# Reading a minibinder's interface with a DUF4258 protein

We began with a 92-residue minibinder, modelled against a bacterial DUF4258 domain-containing protein.

The starting design: MSKLLIESLLDVEGGDPDGEKFKRLAEEIAEKVGIDENYLALNVFAAIKDLIEAEPLSGKTQVQYIDYGKFVVKVIKPPDSKKVLVELIEKQ

The target: MEINNIRDAVRDMRLVWNKHILERMMKRGVSREEVKQAILYGEIIEEYPNDYPFPSCLILYNHLRPLHIVAAYSEENRNAYIITAYIPDSDHFESDLKTRRVQ

The predicted pose of the binder on its target:
């Protein structure tokens, strides 16, 4: 996954939001602006090159509060797609917010 | 008056759904709903990832719905499960 491709999609207004994801972001109090900043300035902590229908990655952005973004990128249409965005917690990740809890 | 049209159980033990089974499921659902396969697949994948990674663990079955008007896709994660159930339902 080329992070620059996803960042270019943000800069070029090629970031796609579906209604389902926007609803969940609203319930979590996560704004579209926060997601854009997380993509532009965050750290890729995991890559999923074999994801269907498009490759995706997990981004951590810890500025005012921690945020996880899963974003996919389509080489064909050059769009980035927001899969999910959430404030990470201790149920799924260790205190560093990068290491998955096992078992 | 809802009618179950498709039901598929997907393994998510590796953090992502079984790609071959998921692709075939997405093709079948998209055909019945009448929408672009990649768009359908992105929405269902997002619901699955959300249940696996974003939603706090609860000890209860968790469910997400994706509404396509006449059709609804229901994604179900039982507690402590490495599987998710995906259903296509026709509203009446």
């Amino acid at each position: 996954m080329e992070i620059n491709n996803i960042r270019d999609a943000v800069r070029d207004m090629r970031l796609v939001w579906n209604k389902h994801i926007l609803e969940r972001m609203m319930k979590r109090g996560v704004s579209r602006e926060e997601v854009k900043q997380a993509i532009l300035y965050g750290e890729i902590i995991e890559e999923y090159p074999n994801d269907y229908p498009f490759p995706s990655c997990l981004i951590l952005y810890n500025h005012l509060r921690p945020l996880h973004i899963v974003a996919a990128y389509s080489e064909e249409n050059r769009n980035a797609y927001i899969i999910t965005a959430y404030i990470p917690d201790s149920d799924h990740f260790e205190s560093d917010l990068k290491t998955r809890r096992v078992q | 008056m809802s009618k179950l049209l498709i039901e598929s159980l997907l393994d998510v033990e590796g953090g992502d759904p079984d790609g071959e089974k998921f692709k075939r499921l997405a093709e079948e659902i998209a055909e019945k709903v009448g929408i672009d396969e990649n768009y359908l697949a992105l929405n269902v994948f997002a619901a699955i990832k959300d249940l696996i990674e974003a939603e706090p663990l609860s000890g209860k079955t968790q469910v997400q719905y994706i509404d396509y008007g006449k059709f609804v896709v229901k994604v179900i994660k039982p507690p402590d499960s490495k599987k998710v159930l995906v259903e296509l339902i026709e509203k009446q």

Keep in mind that every structure and binding effect here was computed, and none was measured.

The binder laid its second helix across the target's strands, passing over target Ile83. The helix's beginning, together with the first helix, met a target loop carrying Asp51, Tyr52, Pro53 and Phe54. Its far end and the following loop reached target Arg24, Arg28, Tyr86 and His92. Each candidate was made from the running best, initially this design, and compared with it. Mutations were carried forward only when a candidate became the running best.

## The second helix's polar face and the loop beyond

The first candidate changed binder Asp50 to Tyr. The aspartate had formed salt bridges with target Arg24 and Arg28 and a hydrogen bond with target Thr84. Following this mutation, the binder was predicted to bind far more weakly. It could not be placed reliably on the target, plausibly because a bulky, neutral ring could not replace a carboxylate beside those arginines.

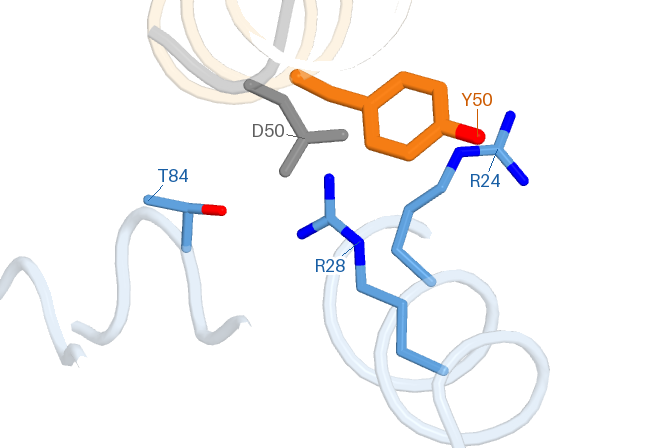
Binder Asp50 to Tyr near target Arg24, Arg28 and Thr84, with the old side chain gray, the new one orange and target residues blue. The close-ups each come from a single predicted structure, whose polar contacts are dashed; the text counts only contacts that most of the models share.

Earlier in that helix came binder Asn43 to Lys, replacing an amide that hydrogen-bonded to target Asn18. This mutation was predicted to be highly detrimental. No trustworthy arrangement emerged, so we could only infer that a long, charged side chain suited this spot poorly.

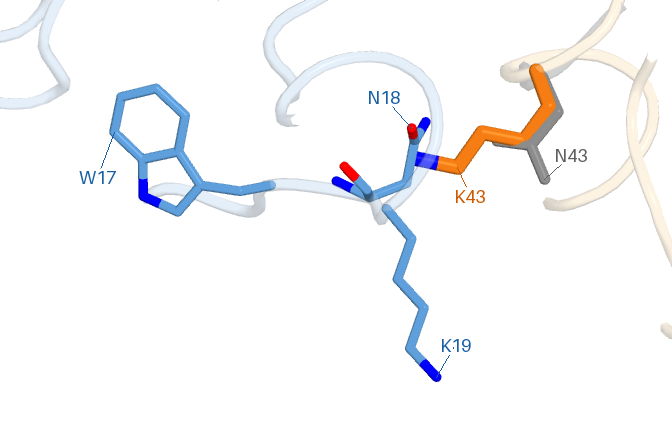
Binder Asn43 to Lys, overlaid on the earlier pose beside target Trp17, Asn18 and Lys19.

In the loop beyond, binder Leu57 to Gln altered a residue that rested against target Asp91 and His92, with its backbone hydrogen-bonded to that aspartate. The mutation left an about equally good binder in the prediction. Glutamine lost the hydrogen bond but lay against both residues, suggesting that this position did not need a hydrophobic side chain.

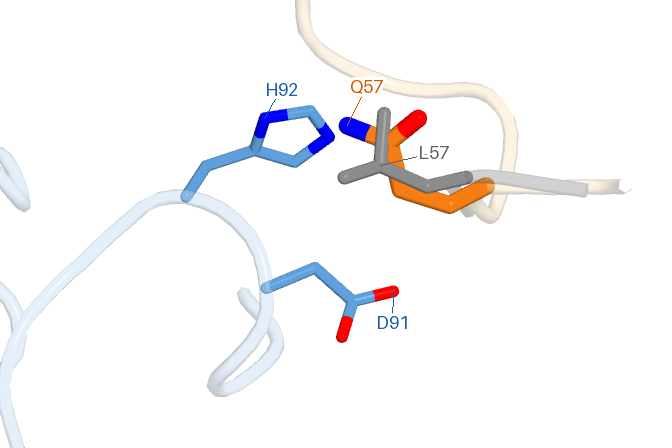
Binder Leu57 to Gln beside target Asp91 and His92.

Next came binder Glu53 to Asn, near the helix's end. Glutamate had leaned on and hydrogen-bonded to target Tyr86, while forming a salt bridge with target Arg100. This variant was predicted to bind far more tightly and became the running best. Asparagine kept the tyrosine contacts, hydrogen-bonded to the arginine and added packing against target Phe93. The shorter amide's fit apparently outweighed the lost salt bridge.

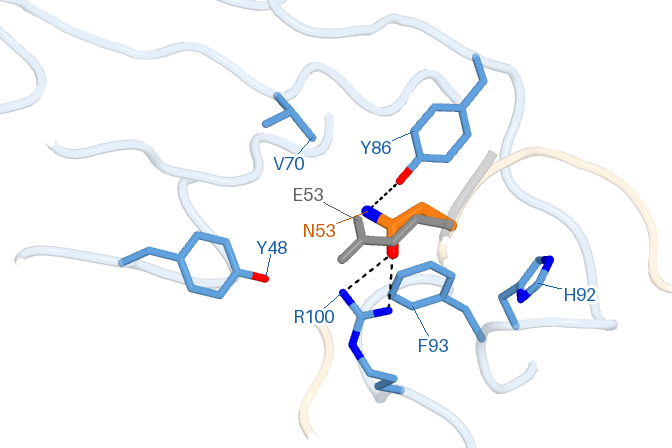
Binder Glu53 to Asn among target Tyr86, Phe93 and Arg100.

Binder Ala54 to Met was then paired with Pro56 to Lys. Alanine had touched target Tyr86, while proline only grazed target Asp89 and Asp91. Compared with the running best, the pair produced much looser predicted binding. Methionine reached target Arg28, the lysine's backbone bonded to target His92, and the binder shifted. Lysine's charge near target Arg100 may have hurt, although neither mutation was tested alone.

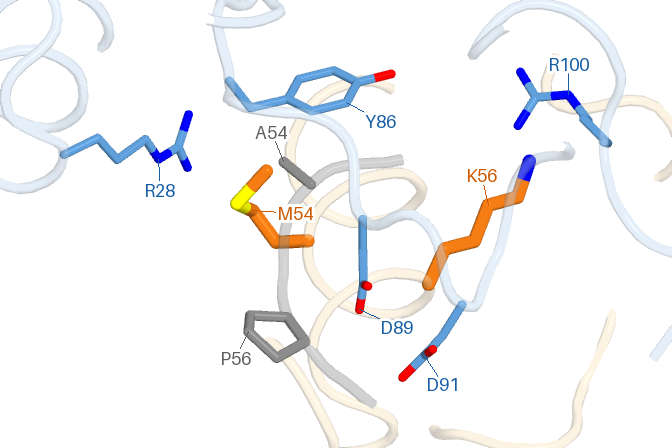
Binder Ala54 to Met and Pro56 to Lys, with target Arg28, Tyr86, Asp89, Asp91 and Arg100.

## Over the target's strands and Tyr52 loop

Binder Ala46 to Leu and Ala54 to Gly changed small residues lying against target Ile83 and Tyr86, respectively. Following these mutations, modelled binding was far weaker, with no dependable placement of the binder. Leucine may have crowded a tight space, or glycine may have loosened the helix.

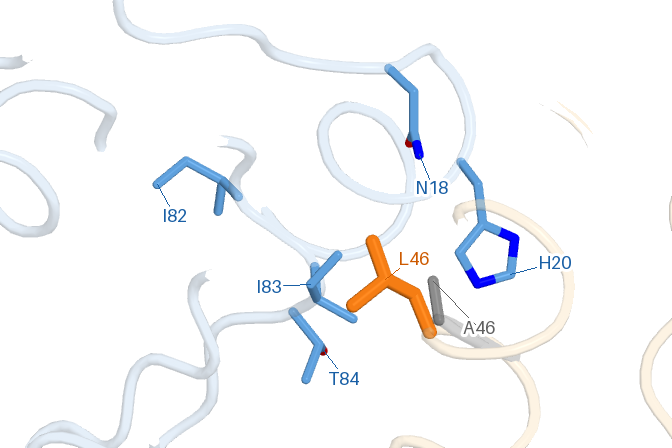
Binder Ala46 to Leu, overlaid on the earlier pose near target His20, Ile83 and Thr84.

Another candidate combined binder Ala26 to Tyr with Asn53 to Val. The first-helix alanine had touched target Tyr52, and the asparagine had engaged target Tyr86, Phe93 and Arg100. Together they were predicted to be strongly detrimental. Tyrosine kept the alanine's partner, but valine traded all of the asparagine's for target Leu58. Losing that polar network was a likely cause, though not an isolated one.

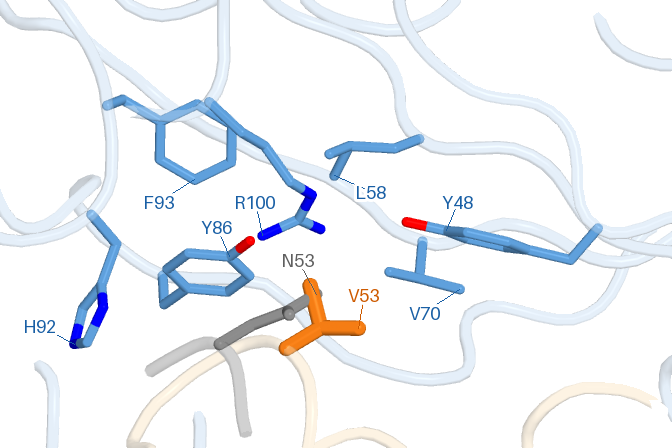
Binder Asn53 to Val among target Leu58, Tyr86, Phe93 and Arg100.

Binder Ala41 to Ile enlarged a second-helix residue tucked against target Tyr52 and Pro53. It left a much weaker binder in the prediction. Isoleucine touched only the tyrosine, and distant binder Asn53 lost its hydrogen bond to target Tyr86. The branched side chain probably disturbed how the helix sat.

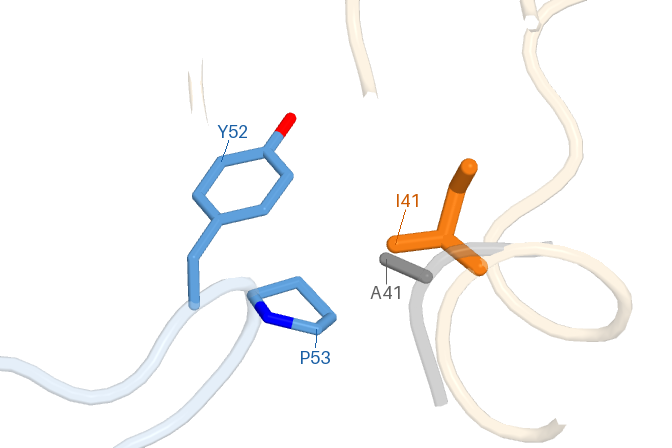
Binder Ala41 to Ile beside target Tyr52 and Pro53.

One turn along, binder Phe45 to Leu came with a loop mutation, Lys82 to Asn. Phenylalanine had contacted target Asp51 and Ile83, and lysine had touched target Gln103. This variant was predicted to bind more tightly, so both mutations joined the running best. Leucine kept only the aspartate contact, and asparagine found no steady partner. Meanwhile, binder Lys49 gained a salt bridge with target Asp51. Perhaps the smaller leucine made room for it, but the credit could not be divided.

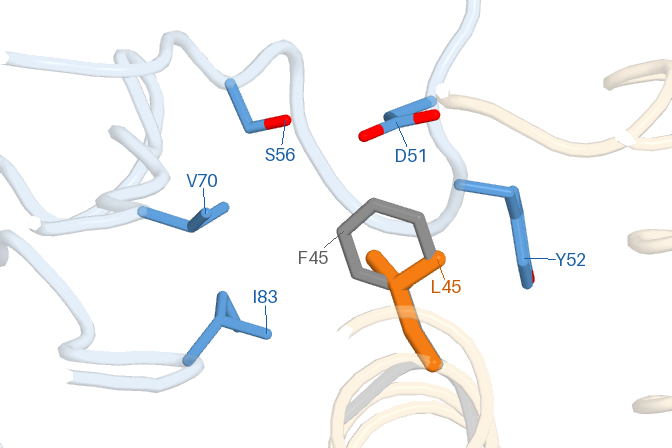
Binder Phe45 to Leu near target Asp51, Val70 and Ile83.

Binder Gly19 to Tyr and Leu51 to Met concerned the interface's margins. The first-helix glycine had brushed target Asn50 and Tyr52, and the leucine had scarcely reached target His92. The pair produced far looser computed binding. Tyrosine settled against the glycine's neighbours, methionine remained peripheral, and binder Asn53 lost contact with target Phe93. These contacts did not clearly explain so large a drop.

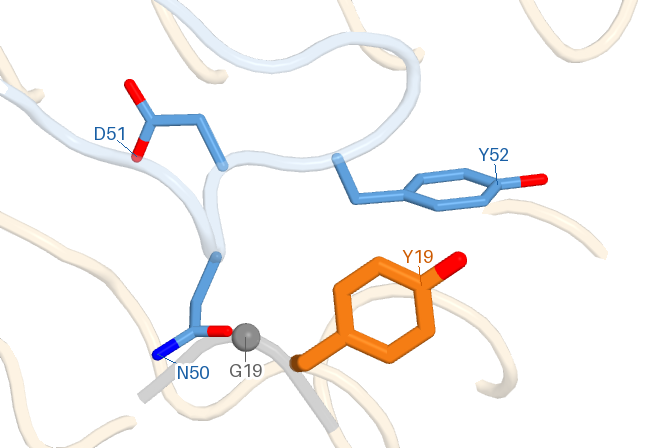
Binder Gly19 to Tyr beside target Asn50, Asp51 and Tyr52.

Binder Gly19 to Leu revisited that marginal position, alongside Lys49 to Met. The lysine had stretched across target Tyr48, Val70 and Ile83 and paired with target Asp51. Following these mutations, the binder was expected to bind far more weakly. Leucine touched target Asn50 and Asp51, while methionine preserved the lysine's packing without its salt bridge. The lost charge may have mattered, as may replacing the glycine, a feature shared with the previous candidate.

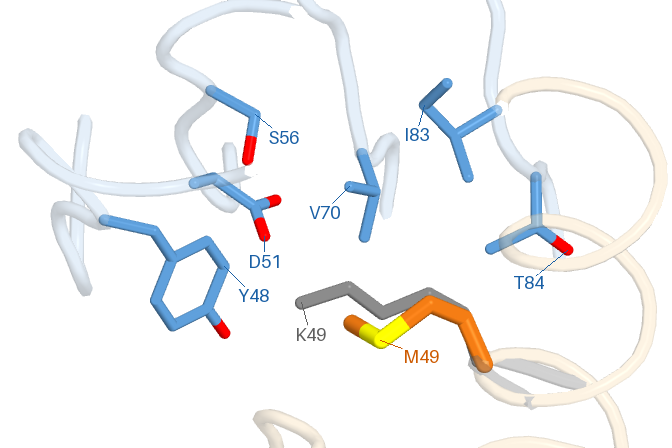
Binder Lys49 to Met among target Tyr48, Asp51, Val70 and Ile83.

## Around target Ile83 and Tyr86

Binder Ala46 to Val arrived with Leu57 to His. Alanine had been nestling against target His20 and Ile83, and leucine against target Asp91 and His92. The combination was predicted to be detrimental. Valine kept its neighbours, while histidine bonded to the backbone of target Asp91 but left target His92. Binder Asn53 also lost its hydrogen bond to target Tyr86. Since position 57 had tolerated glutamine, valine's bulk was a reasonable but unproven suspect.

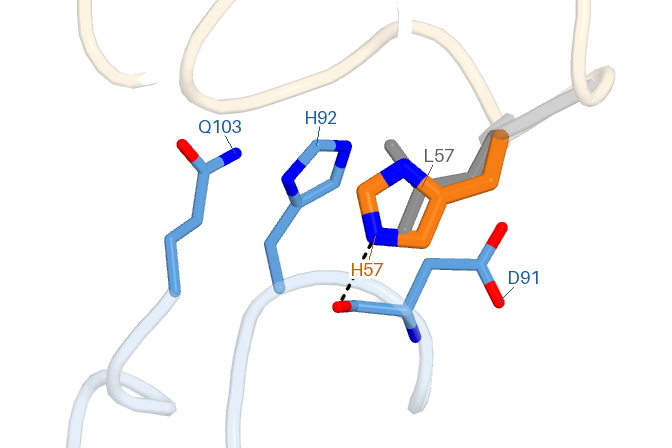
Binder Leu57 to His near target Asp91, His92 and Gln103.

Binder Ala46 to Ser changed the same alanine on its own. It left an about equally good predicted binder and was not carried forward. Serine hydrogen-bonded to the backbone of target Ile83 and still packed against that residue, but lost target His20. The new bond may merely have repaid the cost of taking a hydroxyl out of water.

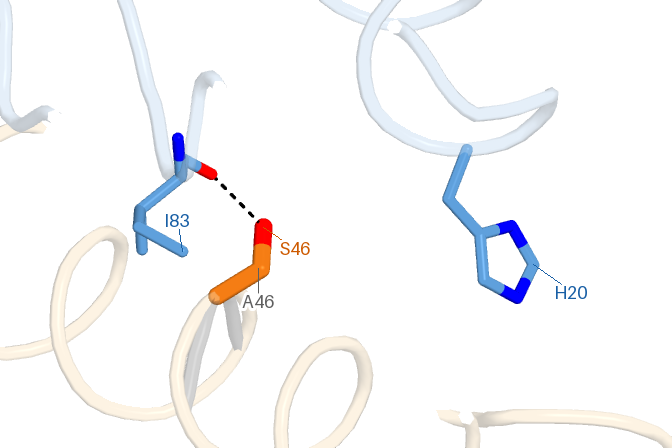
Binder Ala46 to Ser beside target His20 and Ile83.

Binder Ala54 to Tyr put a ring where a methyl group had met target Tyr86. This variant was predicted to bind about as tightly as the running best. Tyrosine lay against target Arg28 as well as Tyr86, but binder Glu55 lost its salt bridge to that arginine. Gain and loss may have cancelled.

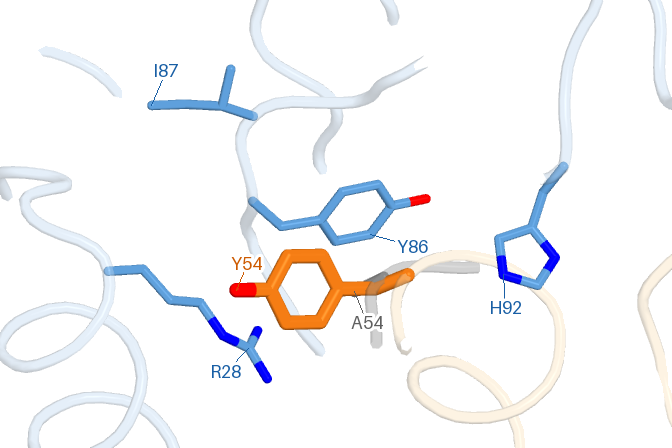
Binder Ala54 to Tyr near target Arg28 and Tyr86.

## The two ends of the second helix

Binder Leu42 to Val was combined with Leu51 to Pro. The former leucine had fitted against target Pro53, Phe54 and Tyr81, while the latter only skimmed target His92. These mutations produced much looser modelled binding. The binder shifted, with valine touching target Pro53 and Ile83, and proline meeting target Tyr86 and His92. Either lost aromatic packing or proline's strain on the helix could have been responsible.

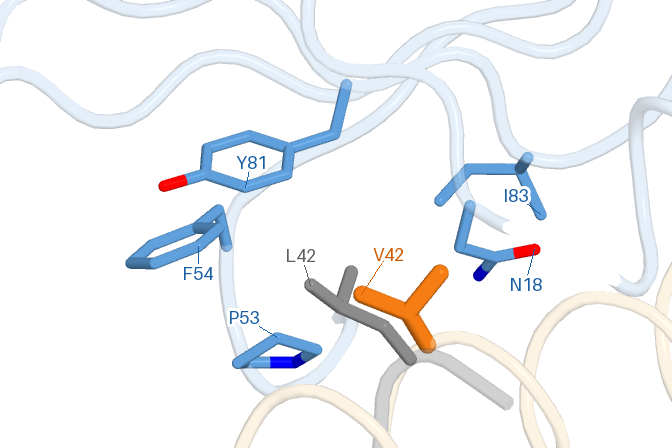
Binder Leu42 to Val among target Pro53, Phe54, Tyr81 and Ile83.

Then came binder Asn38 to Met and Glu55 to Leu. Asparagine had touched target Pro53, and the loop glutamate had formed a salt bridge with target Arg28. Following these mutations, predicted binding was weaker. Methionine added contact with target Phe54, though binder Leu42 lost it. The new leucine retained a backbone bond to target His92 but could not form the salt bridge, plausibly part of the cost.

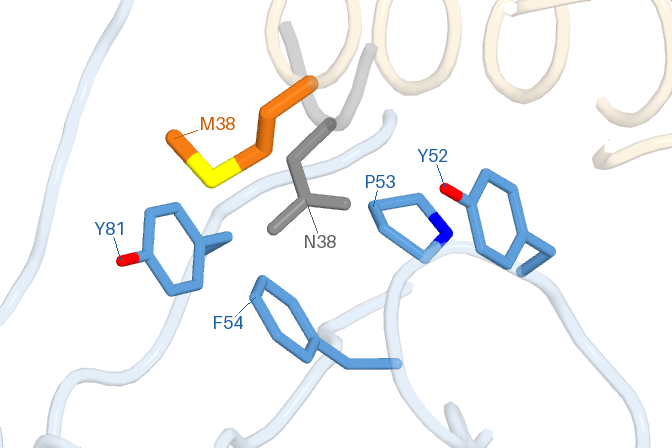
Binder Asn38 to Met near target Pro53 and Phe54.

## Facing target Asp51 and Tyr52

Binder Asp16 to Ser was paired with Ala46 to Ser. The loop aspartate had touched target Tyr48 and sat near the likewise negative target Asp51, while alanine lay against target His20 and Ile83. The pair was predicted to be beneficial, and both entered the running best. Binder Ser16 hydrogen-bonded to target Asp51, and binder Ser46 to the backbone of target Ile83. Because Ala46 to Ser alone had been neutral, the gain probably came from replacing repulsion with a hydrogen bond at position 16.

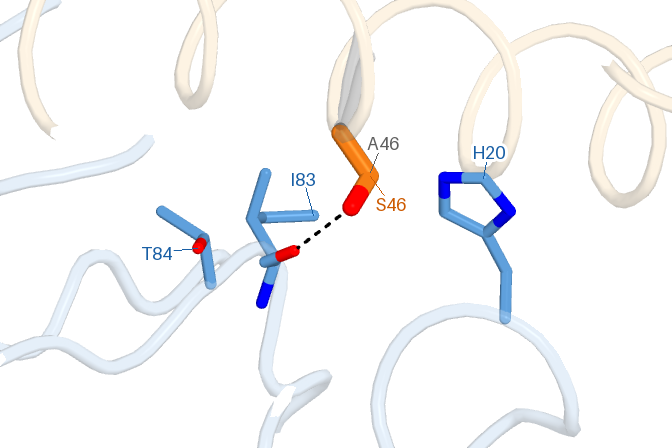
Binder Ala46 to Ser with target His20, Ile83 and Thr84.

Binder Phe22 to Tyr added a hydroxyl to a first-helix ring resting on target Tyr52. It left an about equally good binder in the prediction, so phenylalanine stayed. The ring kept its partner, and the hydroxyl apparently added little.

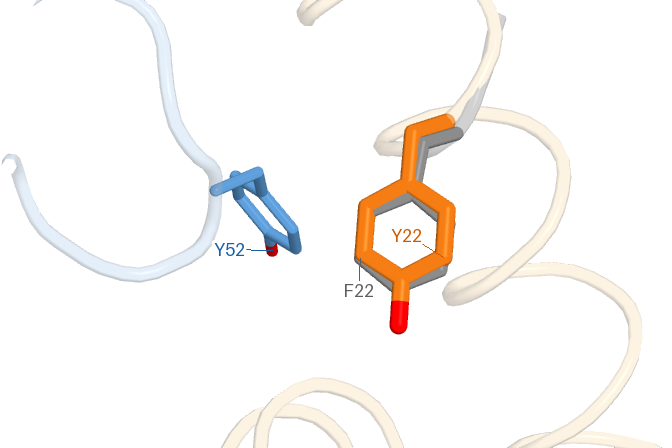
Binder Phe22 to Tyr beside target Tyr52.

Binder Ala41 to Met came with Lys49 to Gly. Alanine had sat against target Tyr52 and Pro53, while lysine had covered target Tyr48, Val70 and Ile83 and paired with target Asp51. This variant was predicted to bind less tightly than the running best. Methionine made no lasting contact, and glycine only brushed target Thr84. Both positions lost their partners, so either could have contributed.

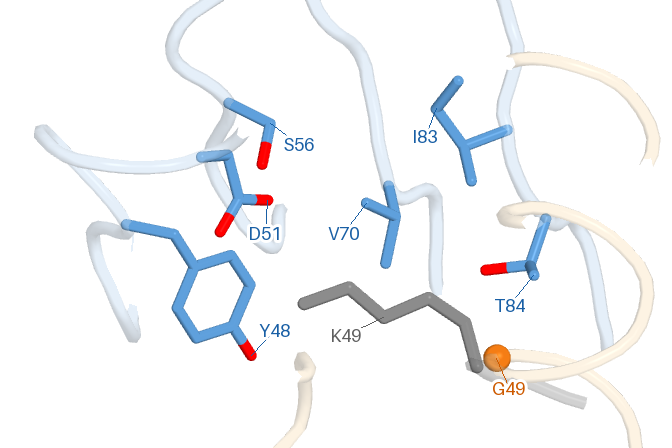
Binder Lys49 to Gly among target Tyr48, Asp51, Val70, Ile83 and Thr84.

## The whole interface

The best design overall carried Asp16 to Ser, Phe45 to Leu, Ala46 to Ser, Glu53 to Asn and Lys82 to Asn. It was predicted to bind far better than the start, with a confidently modelled interface.

Its sequence: MSKLLIESLLDVEGGSPDGEKFKRLAEEIAEKVGIDENYLALNVLSAIKDLINAEPLSGKTQVQYIDYGKFVVKVIKPPDSNKVLVELIEKQ

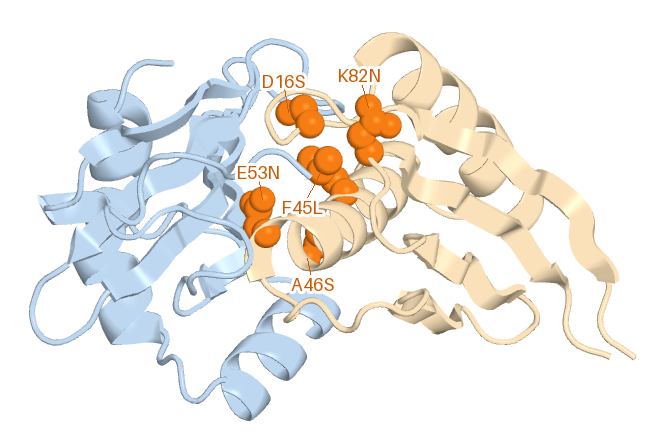
The final complex, with the target pale blue, the binder pale orange and side chains that differ from the start as orange spheres.

So what did this target want? The predictions favored a closely seated second helix with well-matched polar groups: binder Asp50 facing target Arg24 and Arg28, binder Asn43 meeting target Asn18, and binder Asn53 among target Tyr86, Phe93 and Arg100. Near target Asp51, they favored a neutral hydrogen-bonding residue at binder position 16. Paired mutations suggested, less firmly, keeping binder Lys49 and Glu55 for their salt bridges and using leucines at positions 42 and 45 for packing.

The predictions also favored small binder residues where the surfaces came close, with alanine at 41, alanine or serine at 46, and possibly glycine at 19. They tolerated tyrosine at 22 or 54 and glutamine at 57. The things to avoid were bulk at those close positions, the loss of matched polar groups, and probably glycine or proline within the second helix.